User: A binder for this phosphopantetheine-binding protein from Actinomycetes faces a largely helical surface where hydrophobic side chains lie among charged and polar ones. How can a nanobody cover the greasy parts while satisfying the polar groups beside them?

Target: MSVEELARLVAGVWAELLGVEVGVDDDFYGLGGHSLIAVRTAARLRAELGLRVPVRVIMENPTPNALAALLADAVASAAR

Starting nanobody: QVQLVESGGGLVQPGGSLRLSCVASGFTFSLGYVNWFRQAPGKEREFVAGVSGVESYTYYADSVKGRFTVSRDDAKNTVYLQMNSLKPEDTGVYYCKRYYVEDWSELWGQGTQVTVSS

Structure prediction before any mutation:
Amino acid sequence: MSVEELARLVAGVWAELLGVEVGVDDDFYGLGGHSLIAVRTAARLRAELGLRVPVRVIMENPTPNALAALLADAVASAAR
Amino acid sequence: QVQLVESGGGLVQPGGSLRLSCVASGFTFSLGYVNWFRQAPGKEREFVAGVSGVESYTYYADSVKGRFTVSRDDAKNTVYLQMNSLKPEDTGVYYCKRYYVEDWSELWGQGTQVTVSS
């Protein structure tokens, strides 16, 4: 999946969990995100992508675009 | 052993510019994912900007968008952060970090001080 596709996936997950529209550059914390939401995000990423992404990584990359760039690298690494 | 070293920090007036460097040594920088973080006294580290190893995709925190530009020079194993239109709120220690996406381990630089003051 491209970075753009992954950013939309992340934004969609956060929109469902937070109950608001989420743009790909919107800051997770500014939308009301916190560690419980990050835990739920990690579970969805495992279900959707098969990736075990630590909560720490999600909280340190707090826009869909920033997290998606890491996810693209992780998906590429897993396929090898 | 791989090390990241930041440089280019300093004292600058509001509205000024600085260019930070993050140099990797000991291991290939290609395919590496590098983020810039900053930390003001008494605050937690916050994401600033980053560049992916795959496709060289760049991304920015809202607070710096349009003012900061991240880039990479693979021949020099270096990532740059060009900071323009600096504000006092940009003051802090700037760190670069690389994630290893295989096991989510991380490598931090030691930081470079940026001070924006009259």
């Amino acid at each position: 999946m491209s970075v753009e596709e992954l950013a939309r996936l992340v934004a969609g997950v956060w929109a469902e969990l937070l109950g608001v529209e989420v743009g790909v550059d919107d800051d997770f914390y500014g939308l009301g995100g916190h560690s419980l939401i990050a835990v739920r995000t990690a579970a969805r990423l495992r279900a959707e992508l098969g990736l075990r992404v630590p909560v720490r990584v999600i909280m340190e990359n707090p826009t869909p675009n920033a997290l998606a760039a890491l996810l693209a690298d992780a998906v590429a690494s897993a396929a090898r | 052993q791989v090390q990241l070293v930041e440089s280019g920090g300093g004292l600058v007036q509001p509205g000024g510019s600085l260019r930070l460097s993050c140099v990797a040594s000991g291991f290939t920088f290609s395919l590496g994912y590098v983020n810039w973080f900053r930390q003001a006294p008494g605050k937690e580290r916050e994401f600033v900007a980053g560049v992916s190893g795959v496709e060289s995709y760049t991304y920015y925190a809202d607070s710096v968008k349009g003012r900061f530009t991240v880039s990479r020079d693979d021949a020099k194993n270096t990532v740059y952060l060009q900071m323009n239109s600096l504000k006092p709120e940009d003051t802090g220690v700037y760190y670069c970090k690389r994630y290893y996406v295989e096991d989510w381990s991380e490598l931090w630089g030691q930081g470079t001080q940026v001070t924006v003051s009259s």

Model: The structures and binding effects described here all come from prediction, and none is measured. Residues are numbered sequentially along each chain, not by an antibody scheme. At the start, the binder's CDR3 reaches from target Arg52 to Ser77, CDR1 and CDR2 lie mainly along the helix around target Ala69, and the framework meets target Asp25, Glu60 and Pro62. Each round mutates the best design so far and is compared with it.

User: What happens with G53K+V54L+W104Q?

Model: In CDR2, Gly53 grazes target Asp73 and Val54 rests against it. Trp104 in CDR3 lies on target Val53, Pro54, Val57, Leu70 and Ala74, hydrogen bonds to the backbone of target Arg52, and uses its own backbone to bond to target Arg56. The mutant ranks far lower, with no reliable binding arrangement. Replacing a broad ring with a polar amide on that hydrophobic patch is a plausible cause, but the mutations are not separated.

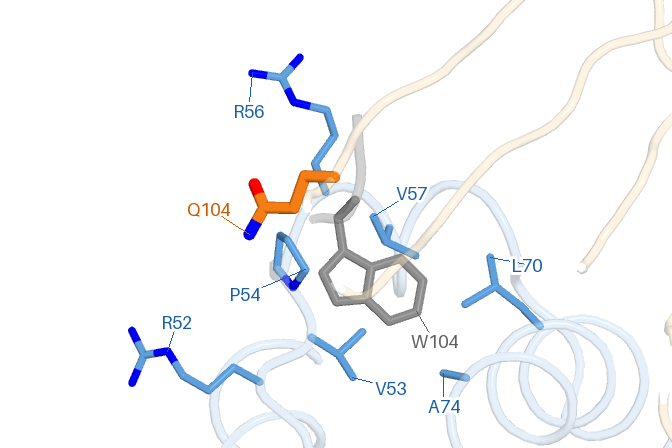
W104Q is shown with the old side chain in gray, the new in orange, and target residues including Val53, Pro54, Val57 and Leu70 in blue. These views use one predicted model apiece and draw its polar contacts as dashes; some don't hold up in repeat predictions, and the text doesn't count them.

User: And G53T+K97R+V101P?

Model: Gly53 sits at the edge of target Asp73. In CDR3, Lys97 forms a salt bridge with target Glu60 near target Arg56, and Val101 leans on target Asp73 and Ala74. This combination comes out behind, and its placement is too uncertain to read contacts. Proline might distort the loop, though either of the other mutations could contribute.

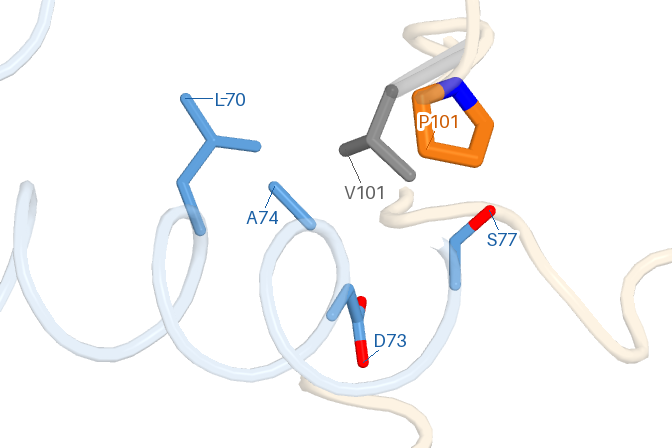
V101P is shown beside target Leu70, Asp73, Ala74 and Ser77.

User: What about Y99H alone?

Model: Tyr99 in CDR3 contacts target Val57 and Leu70 while hydrogen bonding to target Glu60 and Asn61. Histidine ranks lower and yields no dependable complex. Its shorter, more polar side chain probably cannot serve both the hydrophobic and the polar partners.

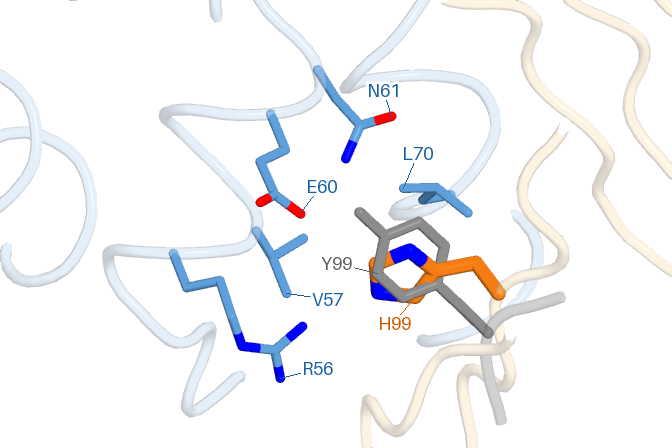
Y99H is shown among target Val57, Glu60, Asn61 and Leu70.

User: How does L31S fare?

Model: Leu31 in CDR1 has no persistent contact with the target. The ranking is essentially unchanged. Serine finds no partner either, which likely explains the indifference, and the starting nanobody remains the best design so far.

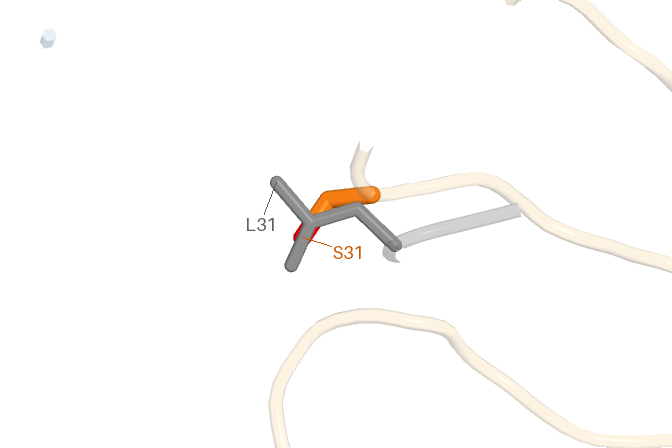
L31S is shown with no target residue near enough to draw.

User: What does Y57D do?

Model: Tyr57 in CDR2 lies against target Val3 and Asn65 and hydrogen bonds to the latter. Aspartate comes out ahead in the prediction and is carried forward. It makes no lasting contact itself, while binder Tyr33 loses its bond to the backbone of target Ala66 and binder Val54 loses its packing against target Asp73. The contacts do not explain this gain.

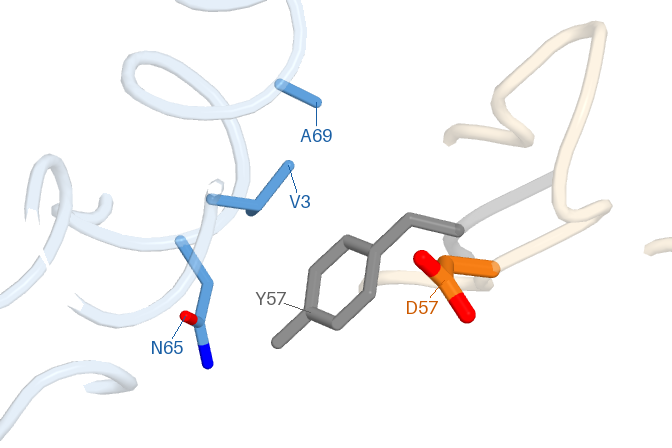
Y57D is shown near target Val3, Asn65 and Ala69.

User: With Asp57 in place, what about K97R by itself?

Model: Lys97 pairs with target Glu60, close to the positive charge of target Arg56. Arginine ranks far lower, and the binder cannot be placed with confidence. Since the charge is conserved, the bulkier guanidinium group may fit poorly here or come too near target Arg56.

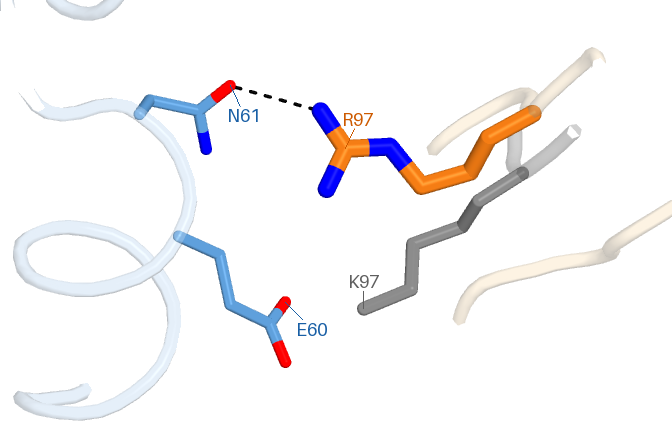
K97R is shown with target Glu60 and Asn61.

User: And Y33V?

Model: Tyr33 in CDR1 rests on target Ala69 and Leu70. Valine ranks higher and joins the best design so far. It keeps those contacts and adds a hydrogen bond from its backbone to target Asp73. A compact hydrophobic side chain may let the loop settle closer to the helix.

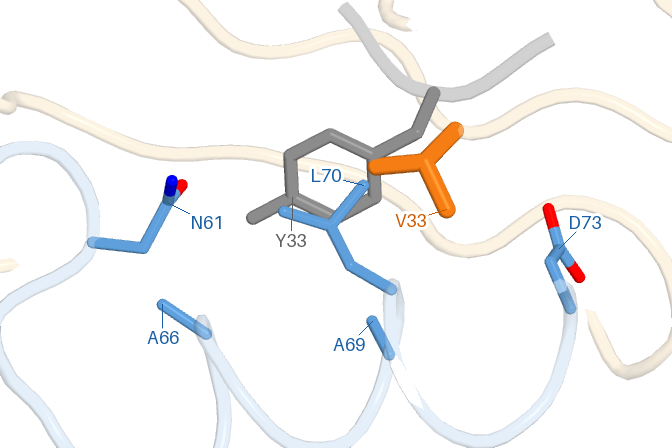
Y33V is shown against target Ala69, Leu70 and Asp73.

User: What comes of W104F?

Model: Trp104 covers the hydrophobic patch around target Val57 and bonds to the backbone of target Arg52. Phenylalanine comes out far behind, without a trustworthy model of the complex. It is smaller and lacks the indole NH donor, so aromatic character alone seems insufficient.

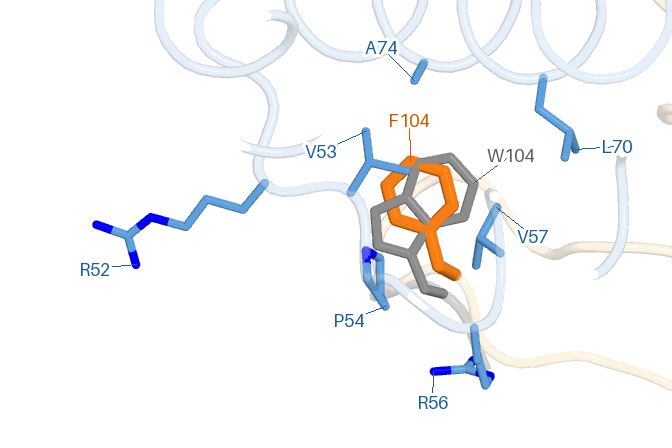
W104F is shown with target Arg52, Val53, Pro54, Val57 and Leu70.

User: How about G53K+D57F+E106D?

Model: Gly53 and Asp57 only brush target Asp73 and Val3, respectively. Glu106 in CDR3 forms a salt bridge with target Arg56, near the like charge of target Glu60. Together the mutations rank higher, and all are kept.

Lys53 remains marginal, Phe57 lies against target Val3 and Asn65, and Asp106 retains the same charged neighbors. Binder Val54 gains contact with target Ala72, and binder Glu55 touches target Val3 and bonds to its backbone, while binder Val33 leaves target Ala69. Fuller CDR2 packing may be the benefit, but no single mutation can take the credit.

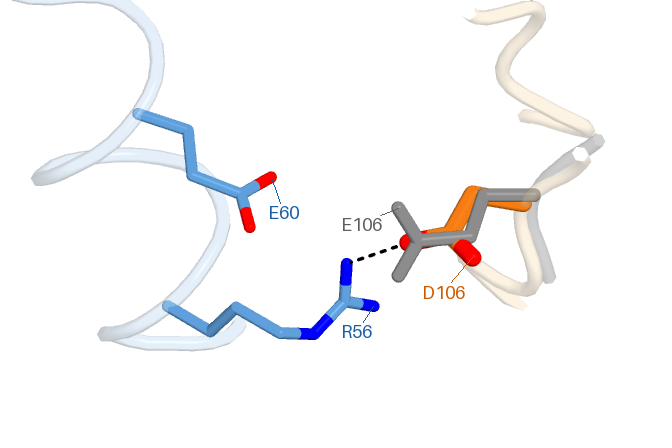
E106D is shown beside target Arg56 and Glu60.

User: What about S52A+F57W+Y99R?

Model: Ser52 in CDR2 touches target Ala69, Phe57 meets target Val3 and Asn65, and Tyr99 spans target Val57, Leu70, Glu60 and Asn61. This round ranks far lower. Ala52 keeps its contact, and Trp57 adds target Glu4. Arg99 preserves the hydrophobic contacts but trades tyrosine's hydrogen bonds for a salt bridge to target Glu60, while binder Glu55 loses target Val3. Losing those tyrosine bonds would fit the Y99H result, although the blame may be shared.

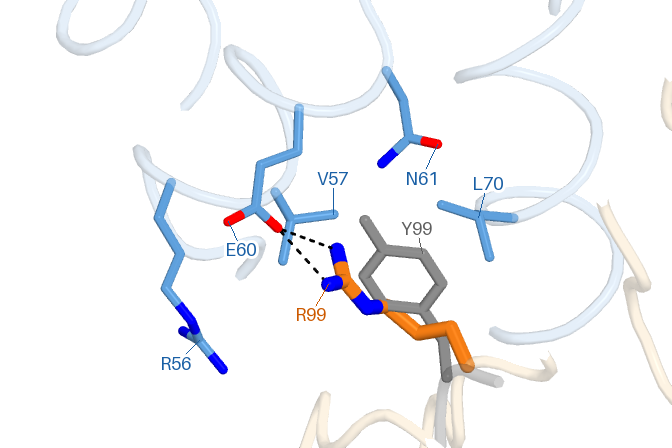
Y99R is shown among target Val57, Glu60, Asn61 and Leu70.

User: What does V33F do?

Model: Val33 now sits against target Leu70 and Asp73. Phenylalanine comes out far behind, even though it keeps both and reaches target Ala69. Valine has outranked tyrosine as well, suggesting that an aromatic ring is too bulky here. Touching more residues need not mean fitting better.

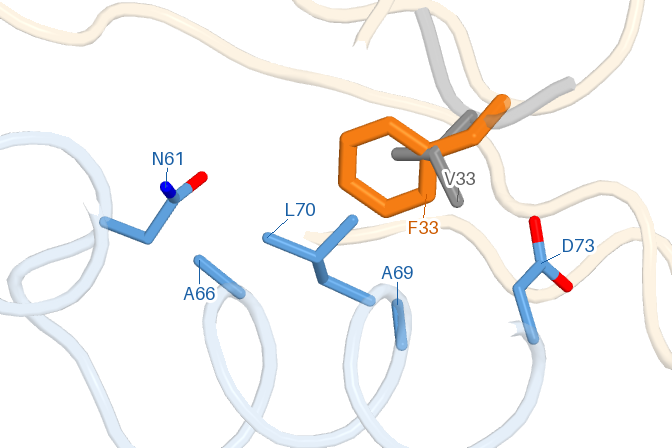
V33F is shown against target Ala69, Leu70 and Asp73.

User: And W104V?

Model: Trp104 stretches across the patch from target Val53 to Ala74, with hydrogen bonds to target Arg52 and Arg56. With valine, the design ranks lower. Val104 has no stable contact, presumably because it is too short. Binder Tyr99 and Glu102 lose their bonds to target Asn61 and Ser77, and binder Val101 leaves target Asp73. New packing of binder Tyr99 on target Glu60 and binder Asp106 on target Arg56 apparently does not compensate.

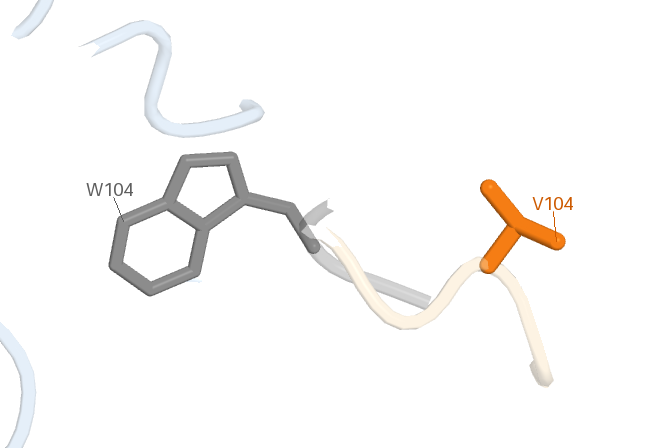
W104V is shown with the old binder laid onto the new pose and no target residue near enough to draw.

User: How does K53S compare?

Model: Lys53 just skims target Asp73. Serine ranks about level, so lysine stays. Ser53 hydrogen bonds to target Asp73, but binder Val54 loses its backbone bond to that residue and its contact with target Ala72, and binder Ser52 leaves target Ala69. The gain and losses may cancel.

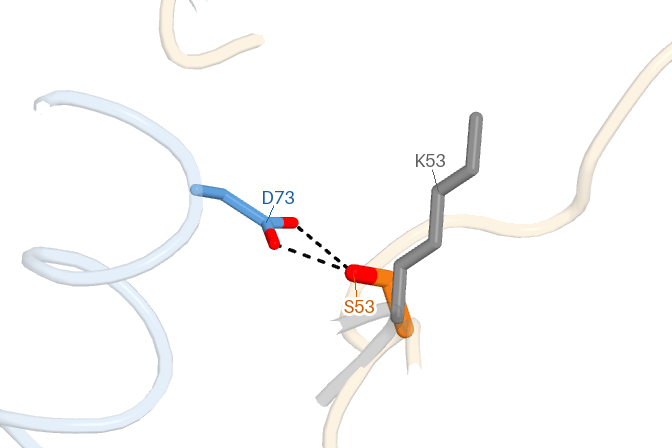
K53S is shown next to target Asp73.

User: What about V54A?

Model: Val54 rests on target Ala72 and Asp73, and its backbone bonds to the latter. The prediction hardly moves, and valine is retained. Alanine gives up the packing but keeps the backbone bond, suggesting that this side chain contributes little.

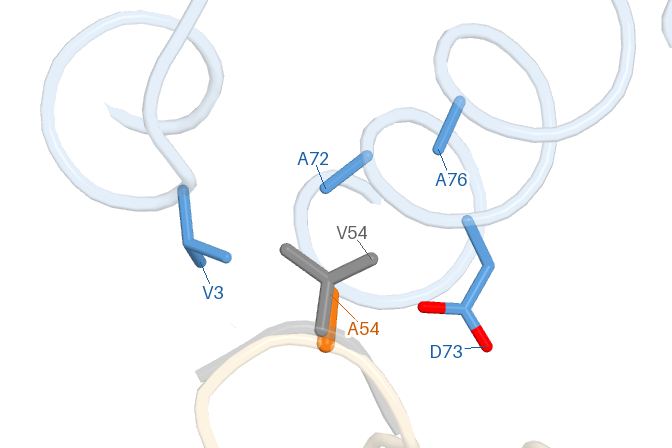
V54A is shown near target Ala72, Asp73 and Ala76.

User: And W104R?

Model: Trp104 occupies the nonpolar surface beside target Arg52 and Arg56. Arginine ranks far lower. The binder adopts a different orientation, with Arg104 against target Ala78 and Ala79. A positive charge is probably ill suited to a hydrophobic patch flanked by arginines.

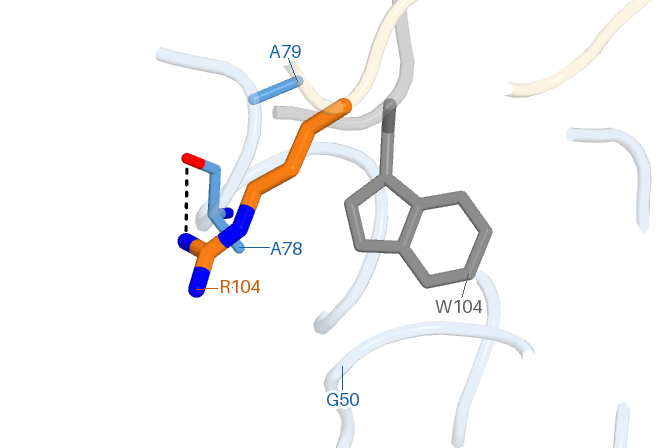
W104R is shown with the old binder laid onto the new pose, near target Gly50, Ala78 and Ala79.

User: What happens with V54I?

Model: Val54 has its contacts with target Ala72 and Asp73, including the backbone bond. Isoleucine comes out roughly even and is not adopted. It only grazes target Ala72, Asp73 and Ala76, so even that backbone bond appears dispensable.

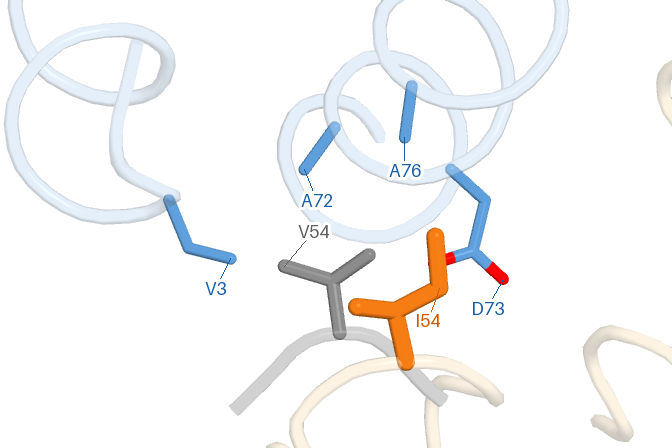
V54I is shown near target Ala72, Asp73 and Ala76.

User: How about F57T+Y59V+D106S?

Model: Phe57 contacts target Val3 and Asn65, Tyr59 in CDR2 lies along target Asn65, Ala66 and Ala69, and Asp106 pairs with target Arg56. The combination comes out behind. Thr57 keeps only target Val3, Val59 keeps only target Asn65, and Ser106 replaces the salt bridge with a hydrogen bond.

Binder Val54 and Glu55 lose target Ala72 and Val3, respectively. Binder Lys53 gains a backbone bond to target Asp73, while binder Asp62 approaches the like charge of target Asp25. Thinner packing and poorer charge pairing could both matter.

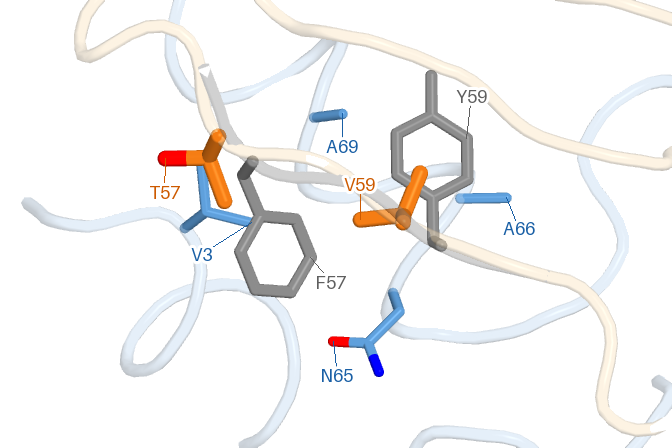
Y59V and F57T are shown with target Val3, Asn65, Ala66 and Ala69.

User: And Y59A?

Model: Tyr59 covers target Asn65, Ala66 and Ala69. Alanine ranks higher and is kept. It still touches target Asn65 and Ala66, and binder Lys53 gains a backbone bond to target Asp73. Removing the ring may help CDR2 settle against the helix. The same bond appears with Val59, where the accompanying mutations may mask a benefit.

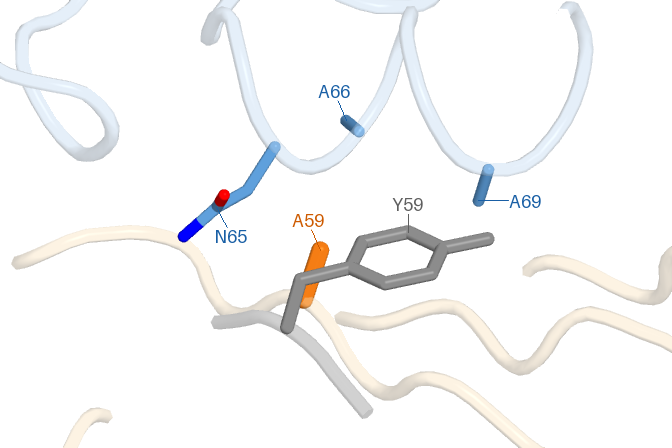
Y59A is shown beside target Asn65, Ala66 and Ala69.

User: Which design is best overall?

Model: It carries Y33V+G53K+Y57F+Y59A+E106D relative to the start, ranks far higher, and has a confidently predicted interface.

Final nanobody: QVQLVESGGGLVQPGGSLRLSCVASGFTFSLGVVNWFRQAPGKEREFVAGVSKVESFTAYADSVKGRFTVSRDDAKNTVYLQMNSLKPEDTGVYYCKRYYVEDWSDLWGQGTQVTVSS

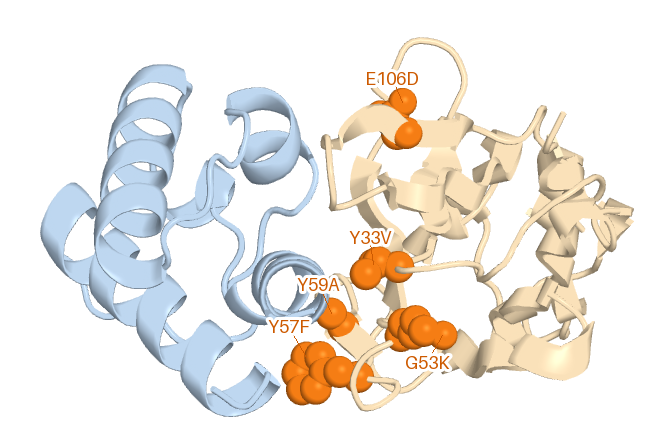
The whole final complex is shown with the target in pale blue, the binder in pale orange, and side chains that differ from the start as orange spheres.

User: So what does this target want from a binder?

Model: The predictions favor a CDR3 that combines hydrophobic coverage with well placed polar groups. Binder Trp104 covers the patch around target Val57 and bonds to the backbone of target Arg52. Binder Tyr99 joins that packing while bonding to target Glu60 and Asn61, and binder Lys97 pairs with target Glu60. An acid at binder position 106 complements target Arg56, though its contribution is not isolated.

Along the helix around target Ala69, the predictions favor compact binder side chains, valine at 33 and alanine at 59. Binder Phe57 is supported only as part of a combination, while position 53 accepts lysine or serine and position 54 accepts alanine, valine or isoleucine. For predicted binding, avoid aromatic bulk at 33 and replacements of Trp104, Tyr99 or Lys97, even those that look conservative.